The target is the protein-export protein SecB, from Alphaproteobacteria.

Target sequence: MSEDQQAGAMEEGIVPLNITHQYVKDLSFENPGAPALFLQPPDGAPDIAIEVNVTADQIGENLFEVNLHVEAQAKAGETVLFITELDYGAIAEVGDIPEEHKQPLILIEVPRMLFPFARAIISNVTRDGGFPPLMISNVDFVDMYRRSTETAE

Starting binder sequence: RNIRVNFENISEEDRELLSAALRELEEEIDEGYELRISIYEEDDALVIVAVAIDRETGRVVGLFFLRYPAGEEITEEFLERLLRRLRRLFEFR

In silico complex, binder last:
Amino acid sequence: MSEDQQAGAMEEGIVPLNITHQYVKDLSFENPGAPALFLQPPDGAPDIAIEVNVTADQIGENLFEVNLHVEAQAKAGETVLFITELDYGAIAEVGDIPEEHKQPLILIEVPRMLFPFARAIISNVTRDGGFPPLMISNVDFVDMYRRSTETAE
Amino acid sequence: RNIRVNFENISEEDRELLSAALRELEEEIDEGYELRISIYEEDDALVIVAVAIDRETGRVVGLFFLRYPAGEEITEEFLERLLRRLRRLFEFR
């Protein structure tokens, strides 16, 4: 909560962050075992590997491009079932606030806002690939940020 | 030191492999950056979380998350891929 506040009640309603554009920068899906794997599917649930990267580039005085990269690979033993990769971008406009407060908005809040869209895209492409839709679990970007800043001595 | 790493619930063998690779990466990181890494096992998966920090401003410039199924051997190939991805956190700033 802003500790300032009650004299400027409207200030609590002012969001210093505005996402003006969202877009797929790159999307790929590979299904290397089709059709054989659909005819004789491997036993058991596949092992899923998930990679998420967040980067941000300043593109203007108060404008940033935030890129959410998501990669998912499904394997049964050594056999690859599918690989999918998504680069999902957004243009974020940040209000006039101290620099140290911009970073959490850009690296935590923006990716948090983008993630449901990325999850839906991954779910749709895996379903279209002939697999049960892959619903990637939420990533706790706050916890990610916090864990990395609490490094051992 | 350009890399700070925390291990939780990781075997000594895997710690040694990962530490050796990270020492190699540390020599390649620009002195203006710090990389903070948490490596732990959770729910039968190896989890790696990294934060790239610009030392001059104190700003985080990139975040990395990897969840890799447990039971997979940490190979030279895995280590090379991991290092390449960690390098990217601060190469395009």
């Amino acid at each position: 909560m802003s500790e300032d506040q009650q004299a400027g009640a409207m200030e609590e309603g002012i969001v210093p962050l505005n996402i003006t554009h969202q877009y797929v920068k790159d999307l790929s899906f590979e299904n290397p075992g089709a059709p054989a794997l659909f005819l004789q599917p491997p036993d058991g649930a596949p092992d899923i590997a998930i990679e998420v990267n967040v980067t941000a580039d300043q593109i203007g005085e108060n404008l940033f491009e935030v890129n959410l990269h998501v990669e998912a690979q499904a394997k049964a033993g050594e056999t690859v079932l599918f690989i999918t990769e998504l680069d999902y971008g957004a243009i974020a406009e940040v209000g006039d606030i101290p620099e140290e407060h911009k970073q959490p908005l850009i690296l935590i809040e923006v990716p948090r806002m983008l993630f449901p869209f990325a999850r839906a895209i991954i779910s749709n492409v895996t379903r279209d690939g002939g697999f049960p839709p892959l619903m990637i679990s939420n990533v706790d970007f706050v916890d990610m940020y916090r864990r990395s800043t609490e490094t051992a001595e | 030191r350009n890399i700070r790493v925390n291990f939780e619930n990781i075997s000594e063998e895997d710690r040694e492999l990962l530490s050796a690779a990270l020492r190699e990466l540390e020599e390649e990181i620009d002195e203006g950056y710090e990389l903070r890494i948490s490596i732990y096992e959770e729910d039968d998966a190896l989890v790696i979380v990294a934060v790239a920090i610009d030392r001059e401003t104190g700003r985080v410039v990139g975040l990395f998350f990897l969840r890799y199924p447990a039971g997979e051997e940490i190979t030279e190939e895995f280590l090379e891929r991991l290092l390449r991805r960690l390098r990217r956190l601060f190469e395009f700033r």

Every structure and binding outcome here is a computational prediction, and none comes from an experiment.

## Variant 1: V60T, G62K, R93K

True or false: V60T, G62K and R93K would boost the binder's affinity for the target.

Prediction: False; affinity stays about level. The swaps add a hydroxyl in a loop and lysines in strand 4 and at the chain's end. Neither design settles into a convincing position on SecB, so there are no contacts to compare. The starting design remains the baseline, our best so far.

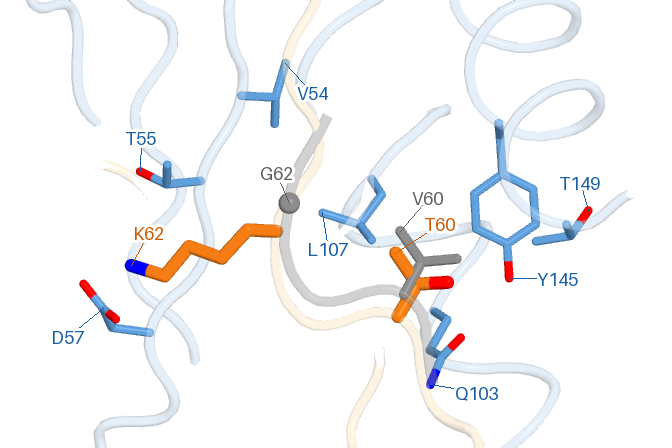
V60T and G62K near target V54, Q103 and L107, with old side chains gray, new ones orange and target residues blue. Throughout, dashed lines are the polar contacts of just the one model drawn; the description keeps to bonds found in a majority of the models.

## Variant 2: R4F, Y68G, R85P

If we swap in R4F, Y68G and R85P, does the binder hold on any differently?

Prediction: Not really; much the same as before. In this model, binder P85 in helix 2 rests on target E51. On the strands, G68 grazes target I48 and A49, and F4 finds no lasting partner. The baseline stays.

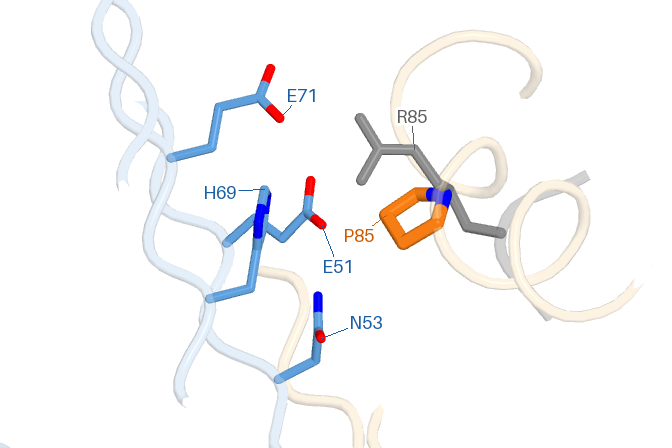
R85P with target E51, N53, H69 and E71.

## Variant 3: S38Y, V60I

Do S38Y and V60I reduce the binder's affinity?

Prediction: No, affinity seems steady. Binder Y38, on strand 2, lies against target R147 and hydrogen-bonds to its backbone. Binder I60 sits against target L107, Y145 and S148, with a backbone hydrogen bond to Q103. These plausible contacts bring no clear gain, and neither swap is kept.

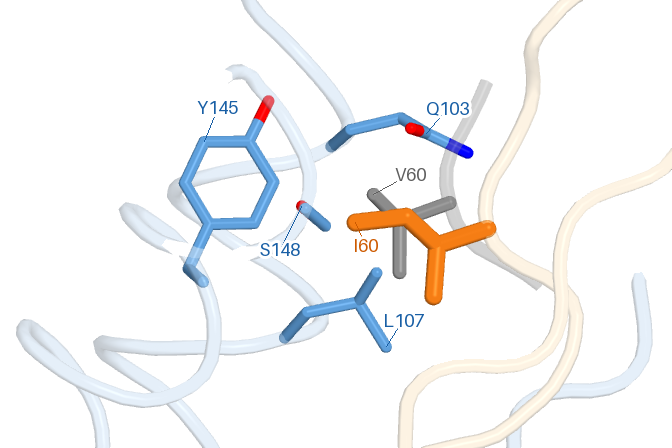
V60I with target Q103, L107, Y145 and S148.

## Variant 4: V51A, F64M, F65N

Imagine a binder that differs from the baseline only by V51A, F64M and F65N. How would its affinity compare?

Prediction: Far higher. Where the baseline has no reliable pose, strand 4 now pairs with a target strand. Binder N65 hydrogen-bonds backbone to backbone with target V52 and touches V139 and M144, while binder M64 lies across target E51 and N53. On strand 3, binder A51 meets target S148.

Smaller or more flexible side chains may let the surfaces close up, though no single swap can take the credit. This is the new baseline.

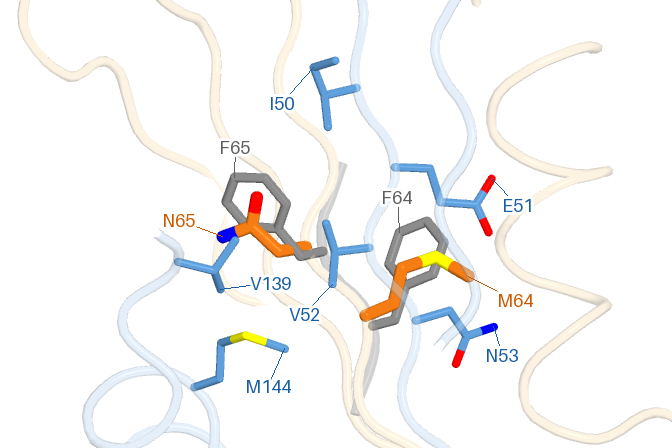
F65N and F64M with target E51, V52, N53, V139 and M144.

## Variant 5: V60Y, P69R, R93W

Do V60Y, P69R and R93W leave affinity intact?

Prediction: No, affinity drops sharply. Binder Y60 keeps valine's contacts with target Q103 and L107 and adds Y145 and T149. Binder R69, on strand 4, trades proline's packing on target D47 and I48 for a salt bridge to D47. Binder W93 removes a positive charge near target K25 and only brushes D57.

Much of this looks favorable, so the contacts don't readily explain the drop. The swaps are discarded.

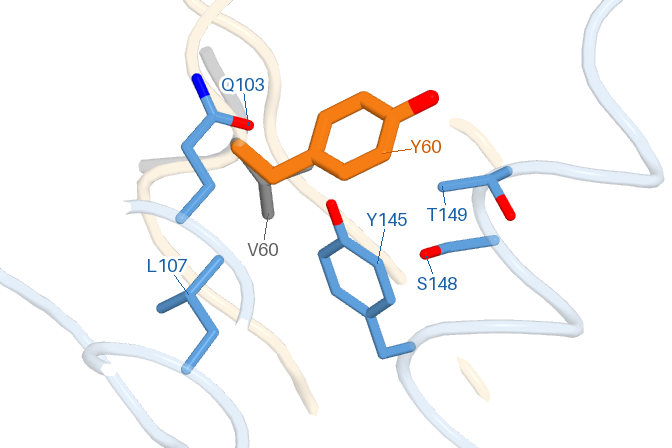
V60Y with target Q103, L107, Y145 and T149.

## Variant 6: S38D, L89Q

True or false: S38D and L89Q would boost affinity.

Prediction: False; affinity goes down. Binder D38 forms a salt bridge with target R147, which serine simply rests against. In helix 2, binder Q89 makes fuller contact with target N53 than leucine does. The cost may lie within the binder, since aspartate suits strands poorly and leucine may support the core. The baseline holds.

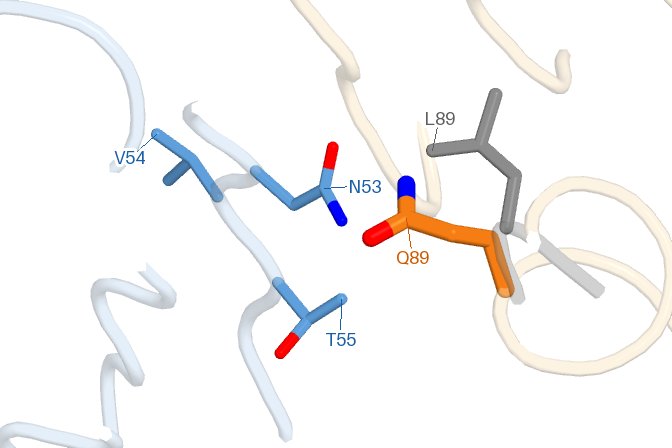
L89Q with target N53, V54 and T55.

## Variant 7: E34R, N65F

If we swap in E34R and N65F, does the binder hold on any differently?

Prediction: Yes, it holds on better. The restored binder F65 keeps the backbone pairing with target V52 and the contacts with V139 and M144, and now packs against V52 too. Binder P69 also picks up target A49.

A phenyl ring plausibly suits this greasy patch better than an amide. Strand 2's position 34 has no steady partner before or after, but its charge reversal could still contribute. Both swaps join the baseline.

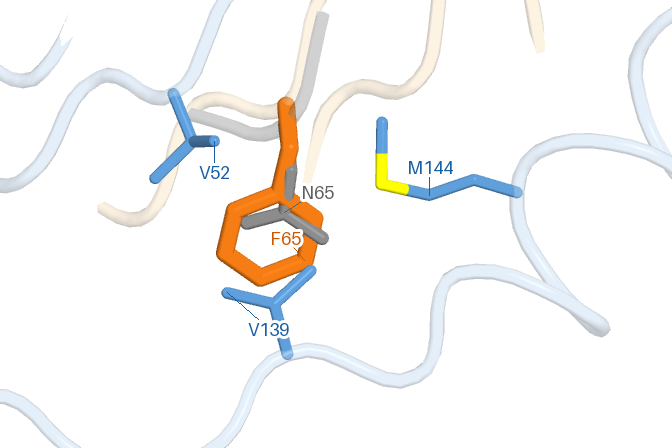
N65F with target V52, V139 and M144.

## Variant 8: R36A, I53E

Do R36A and I53E reduce affinity?

Prediction: Yes, affinity seems to decrease. Binder R36, on strand 2, lies against target S148 and hydrogen-bonds to the backbone of E150; alanine only skims S148. On strand 3, I53E gives up a light touch on that same serine. Binder E8 also loses its salt bridge to target R147. A weaker grip around the end of this target helix is a likely cause, and we keep the baseline.

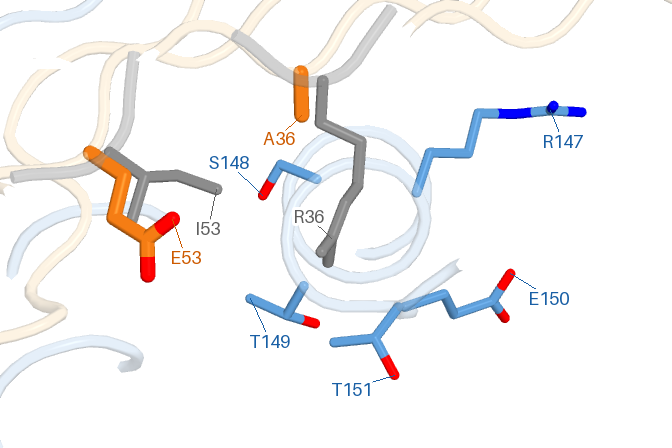
R36A and I53E with target R147, S148 and E150.

## Variant 9: E24R, S38A, M64F

Imagine the baseline with only E24R, S38A and M64F changed. How would its affinity compare?

Prediction: Lower. Binder F64 touches target E51 and N53 just as methionine does, position 38 still grazes target R147, and position 24 in helix 1 stays out of contact. Elsewhere, binder R36 slips off target S148 and binder Y68 off target A49, while the salt bridge to target E71 passes from binder R88 to R81. The rigid ring may nudge the fit, but that effect isn't isolated. Nothing carries forward.

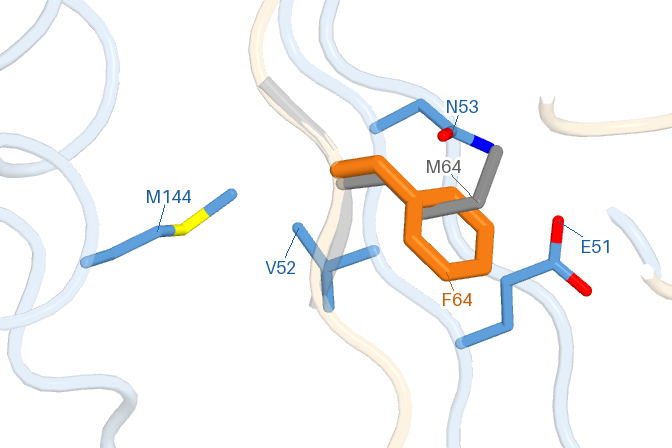
M64F with target E51 and N53.

## Variant 10: A51R, L63M, L66H

Do A51R, L63M and L66H leave affinity intact?

Prediction: No, affinity falls steeply. The whole pose shifts. On strand 4, binder L63 pairs backbones with target V54 and packs against Y145, whereas M63 does neither and touches L107. Binder R51 adds target T149 and a hydrogen bond to the S148 backbone. Binder H66 adds hydrogen bonds to target E51 and N53.

One reading is that arginine needs more room than alanine's spot offers, and the new bonds cannot repay the lost pairing. The baseline stands.

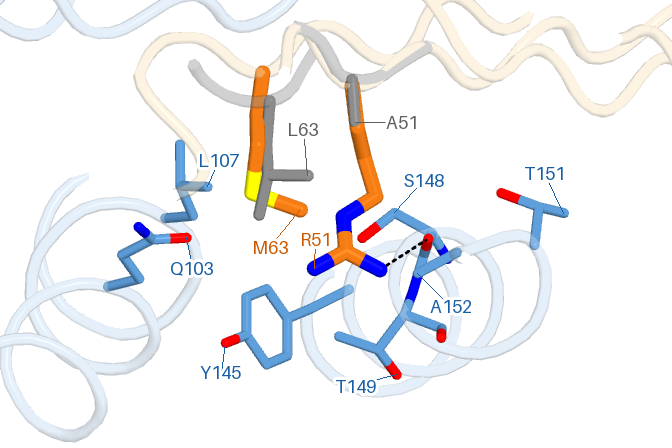
L63M and A51R with target L107, Y145, S148 and T149, with the old binder laid onto the new pose.

## Variant 11: V60I, L89V, R93M

True or false: V60I, L89V and R93M would boost affinity.

Prediction: False; affinity stays roughly level. Binder I60 keeps target Q103 and L107 and gains Y145 and S148, as binder L63 moves from target Y145 to M144. Binder V89 grazes target N53, like leucine. R93M removes a salt bridge that this baseline makes with target D57. The changes may be minor or may cancel, and none is kept.

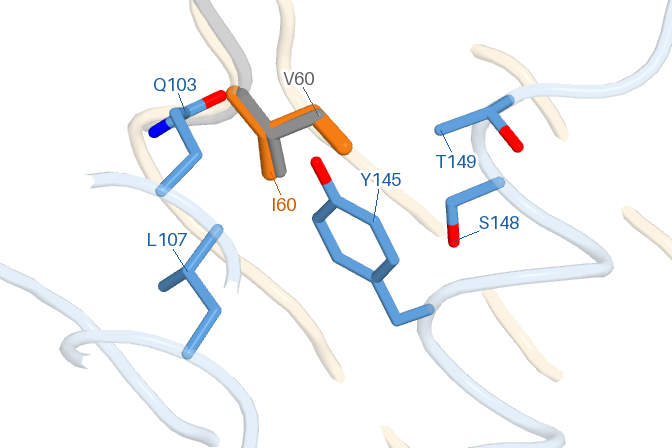
V60I with target Q103, L107, Y145 and S148.

## Variant 12: R59K, Y68I, G71S

If we swap in R59K, Y68I and G71S, does the binder hold on any differently?

Prediction: Yes, its hold improves. In its loop, binder K59 preserves arginine's salt bridge to target E99 and its packing on E99 and Q103. Binder I68 touches target A49 more lightly than tyrosine, and loop residue S71 newly brushes target D47. Binder R85 gains packing on target E51 as M64 loses it.

These small shifts don't clearly explain the gain, though isoleucine's preference for strands might steady strand 4. All three swaps enter the baseline.

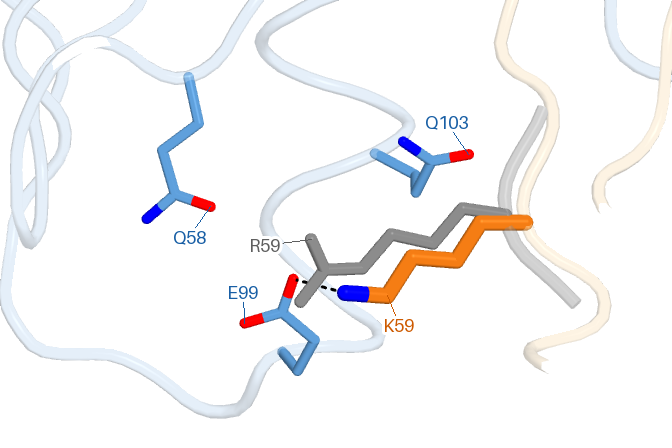
R59K with target E99 and Q103.

## Variant 13: R36K, R67V, R85N

Do R36K, R67V and R85N reduce affinity?

Prediction: Yes, affinity seems to decrease a great deal. Binder K36 still meets target S148 but lacks the hydrogen bond to the E150 backbone. Binder N85 replaces salt bridges to target E51 and E71 with a hydrogen bond to E51. Binder R88 loses its bridge to E51 too, although R84 picks up E71. On strand 4, V67 keeps the backbone pairing with target I50.

Arginine's reach and charge probably matter on this acidic surface. The swaps are dropped.

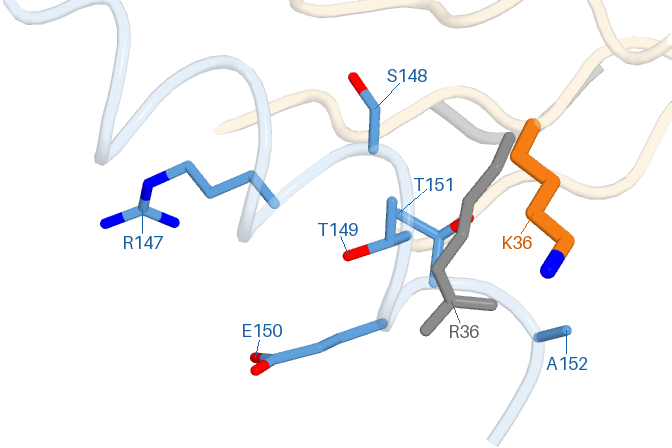
R36K with target S148 and E150.

## Variant 14: F65N, L66K

Imagine the baseline with only F65N and L66K changed. How would its affinity compare?

Prediction: Lower than the baseline's. Binder N65 stays paired with target V52 and touches M144, but loses V139, consistent with variant 7's hint that a ring fits better. Binder K66 adds a salt bridge to leucine's packing on target E51, while binder R88 loses its own bridge there. The baseline is unchanged.

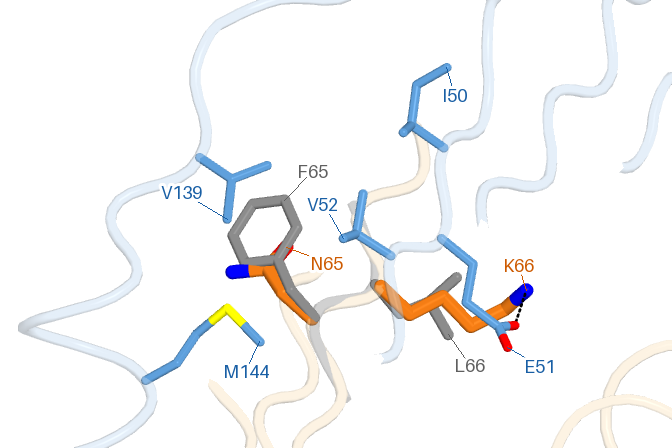
F65N and L66K with target E51, V52, V139 and M144.

## Variant 15: Y40F, K59F, R67L

Do Y40F, K59F and R67L leave affinity intact?

Prediction: No, affinity drops. Binder F40 on strand 2 still lies against target R147, and binder L67 still pairs with target I50. Binder F59 keeps the packing on target E99 and Q103 but cannot form the salt bridge. That is the most visible loss, though removing binder R67's charge may also count. We keep none of them.

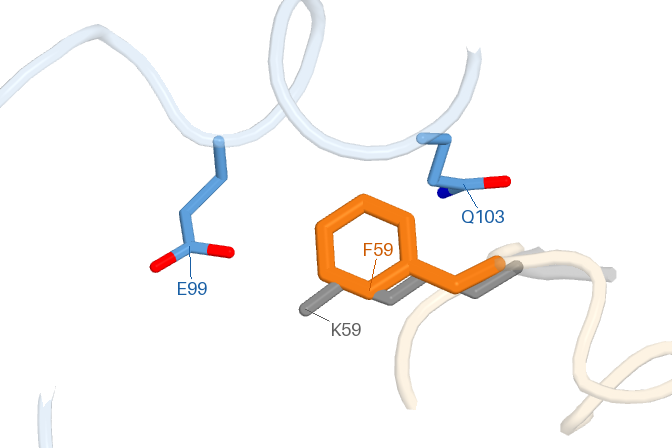
K59F with target E99 and Q103.

## Variant 16: L66K, R87K

True or false: L66K and R87K would boost affinity.

Prediction: False; affinity goes down. Position 87 in helix 2 has no steady target contact either way. As in variant 14, binder K66 bridges to target E51 and binder R88 lets go of it. The repeat suggests that lysine merely competes for a partner already taken. The baseline stays.

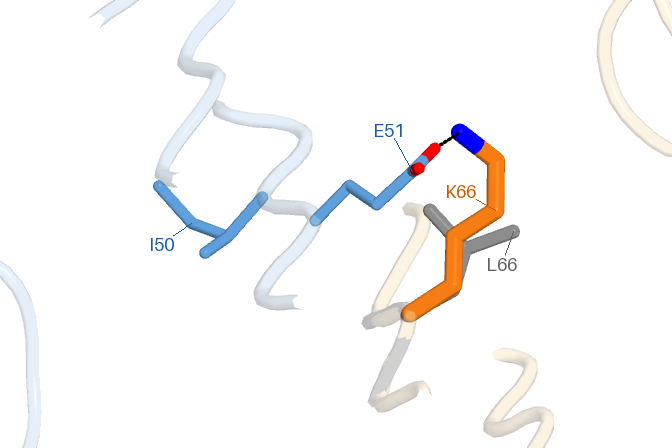
L66K with target I50 and E51.

## What SecB wants from a binder

The best design is variant 12, with a confident modelled interface and far better predicted binding than the start. It carries E34R, V51A, R59K, F64M, Y68I and G71S.

Final binder sequence: RNIRVNFENISEEDRELLSAALRELEEEIDEGYRLRISIYEEDDALVIVAAAIDRETGKVVGLMFLRIPASEEITEEFLERLLRRLRRLFEFR

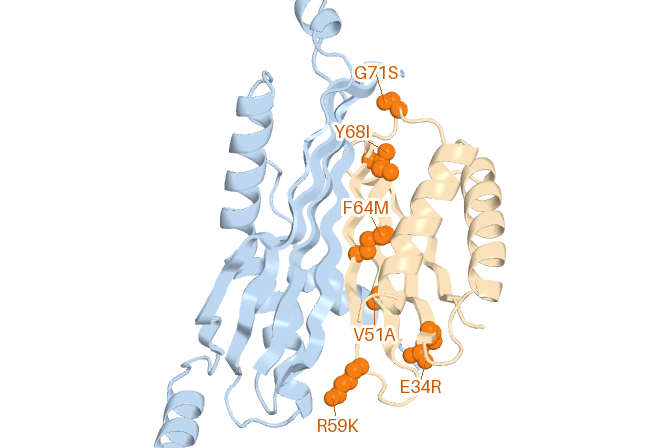
The final complex, with the target pale blue, the binder pale orange and side chains that differ from the start as orange spheres.

Most swaps come in groups, so preferences at single positions are inferences. The predictions favor a strand that extends the target's sheet, with binder L63, F65 and R67 pairing backbones with target V54, V52 and I50. Along it, they favor leucine at 63 against target Y145, phenylalanine at 65 against V139 and M144, flexible methionine at 64, leucine at 66 and proline at 69.

Against the target's helices, they favor small alanine at binder 51 beside S148, valine or isoleucine at 60 against L107, and binder Y40 and V49 packed on R147. Around this core, they favor long, positive side chains: binder R36 reaching the target E150 backbone, lysine or arginine at 59 for target E99, and binder R85 and R88 for target E51, with R85 also reaching E71.

The predictions argue against bulky residues at binder 51 or 60, shortening those arginines, removing the charge at 59 and adding a rival lysine at 66. An extra salt bridge or hydrogen bond is no guarantee of better predicted binding, especially if it displaces an existing one or costs the strand pairing.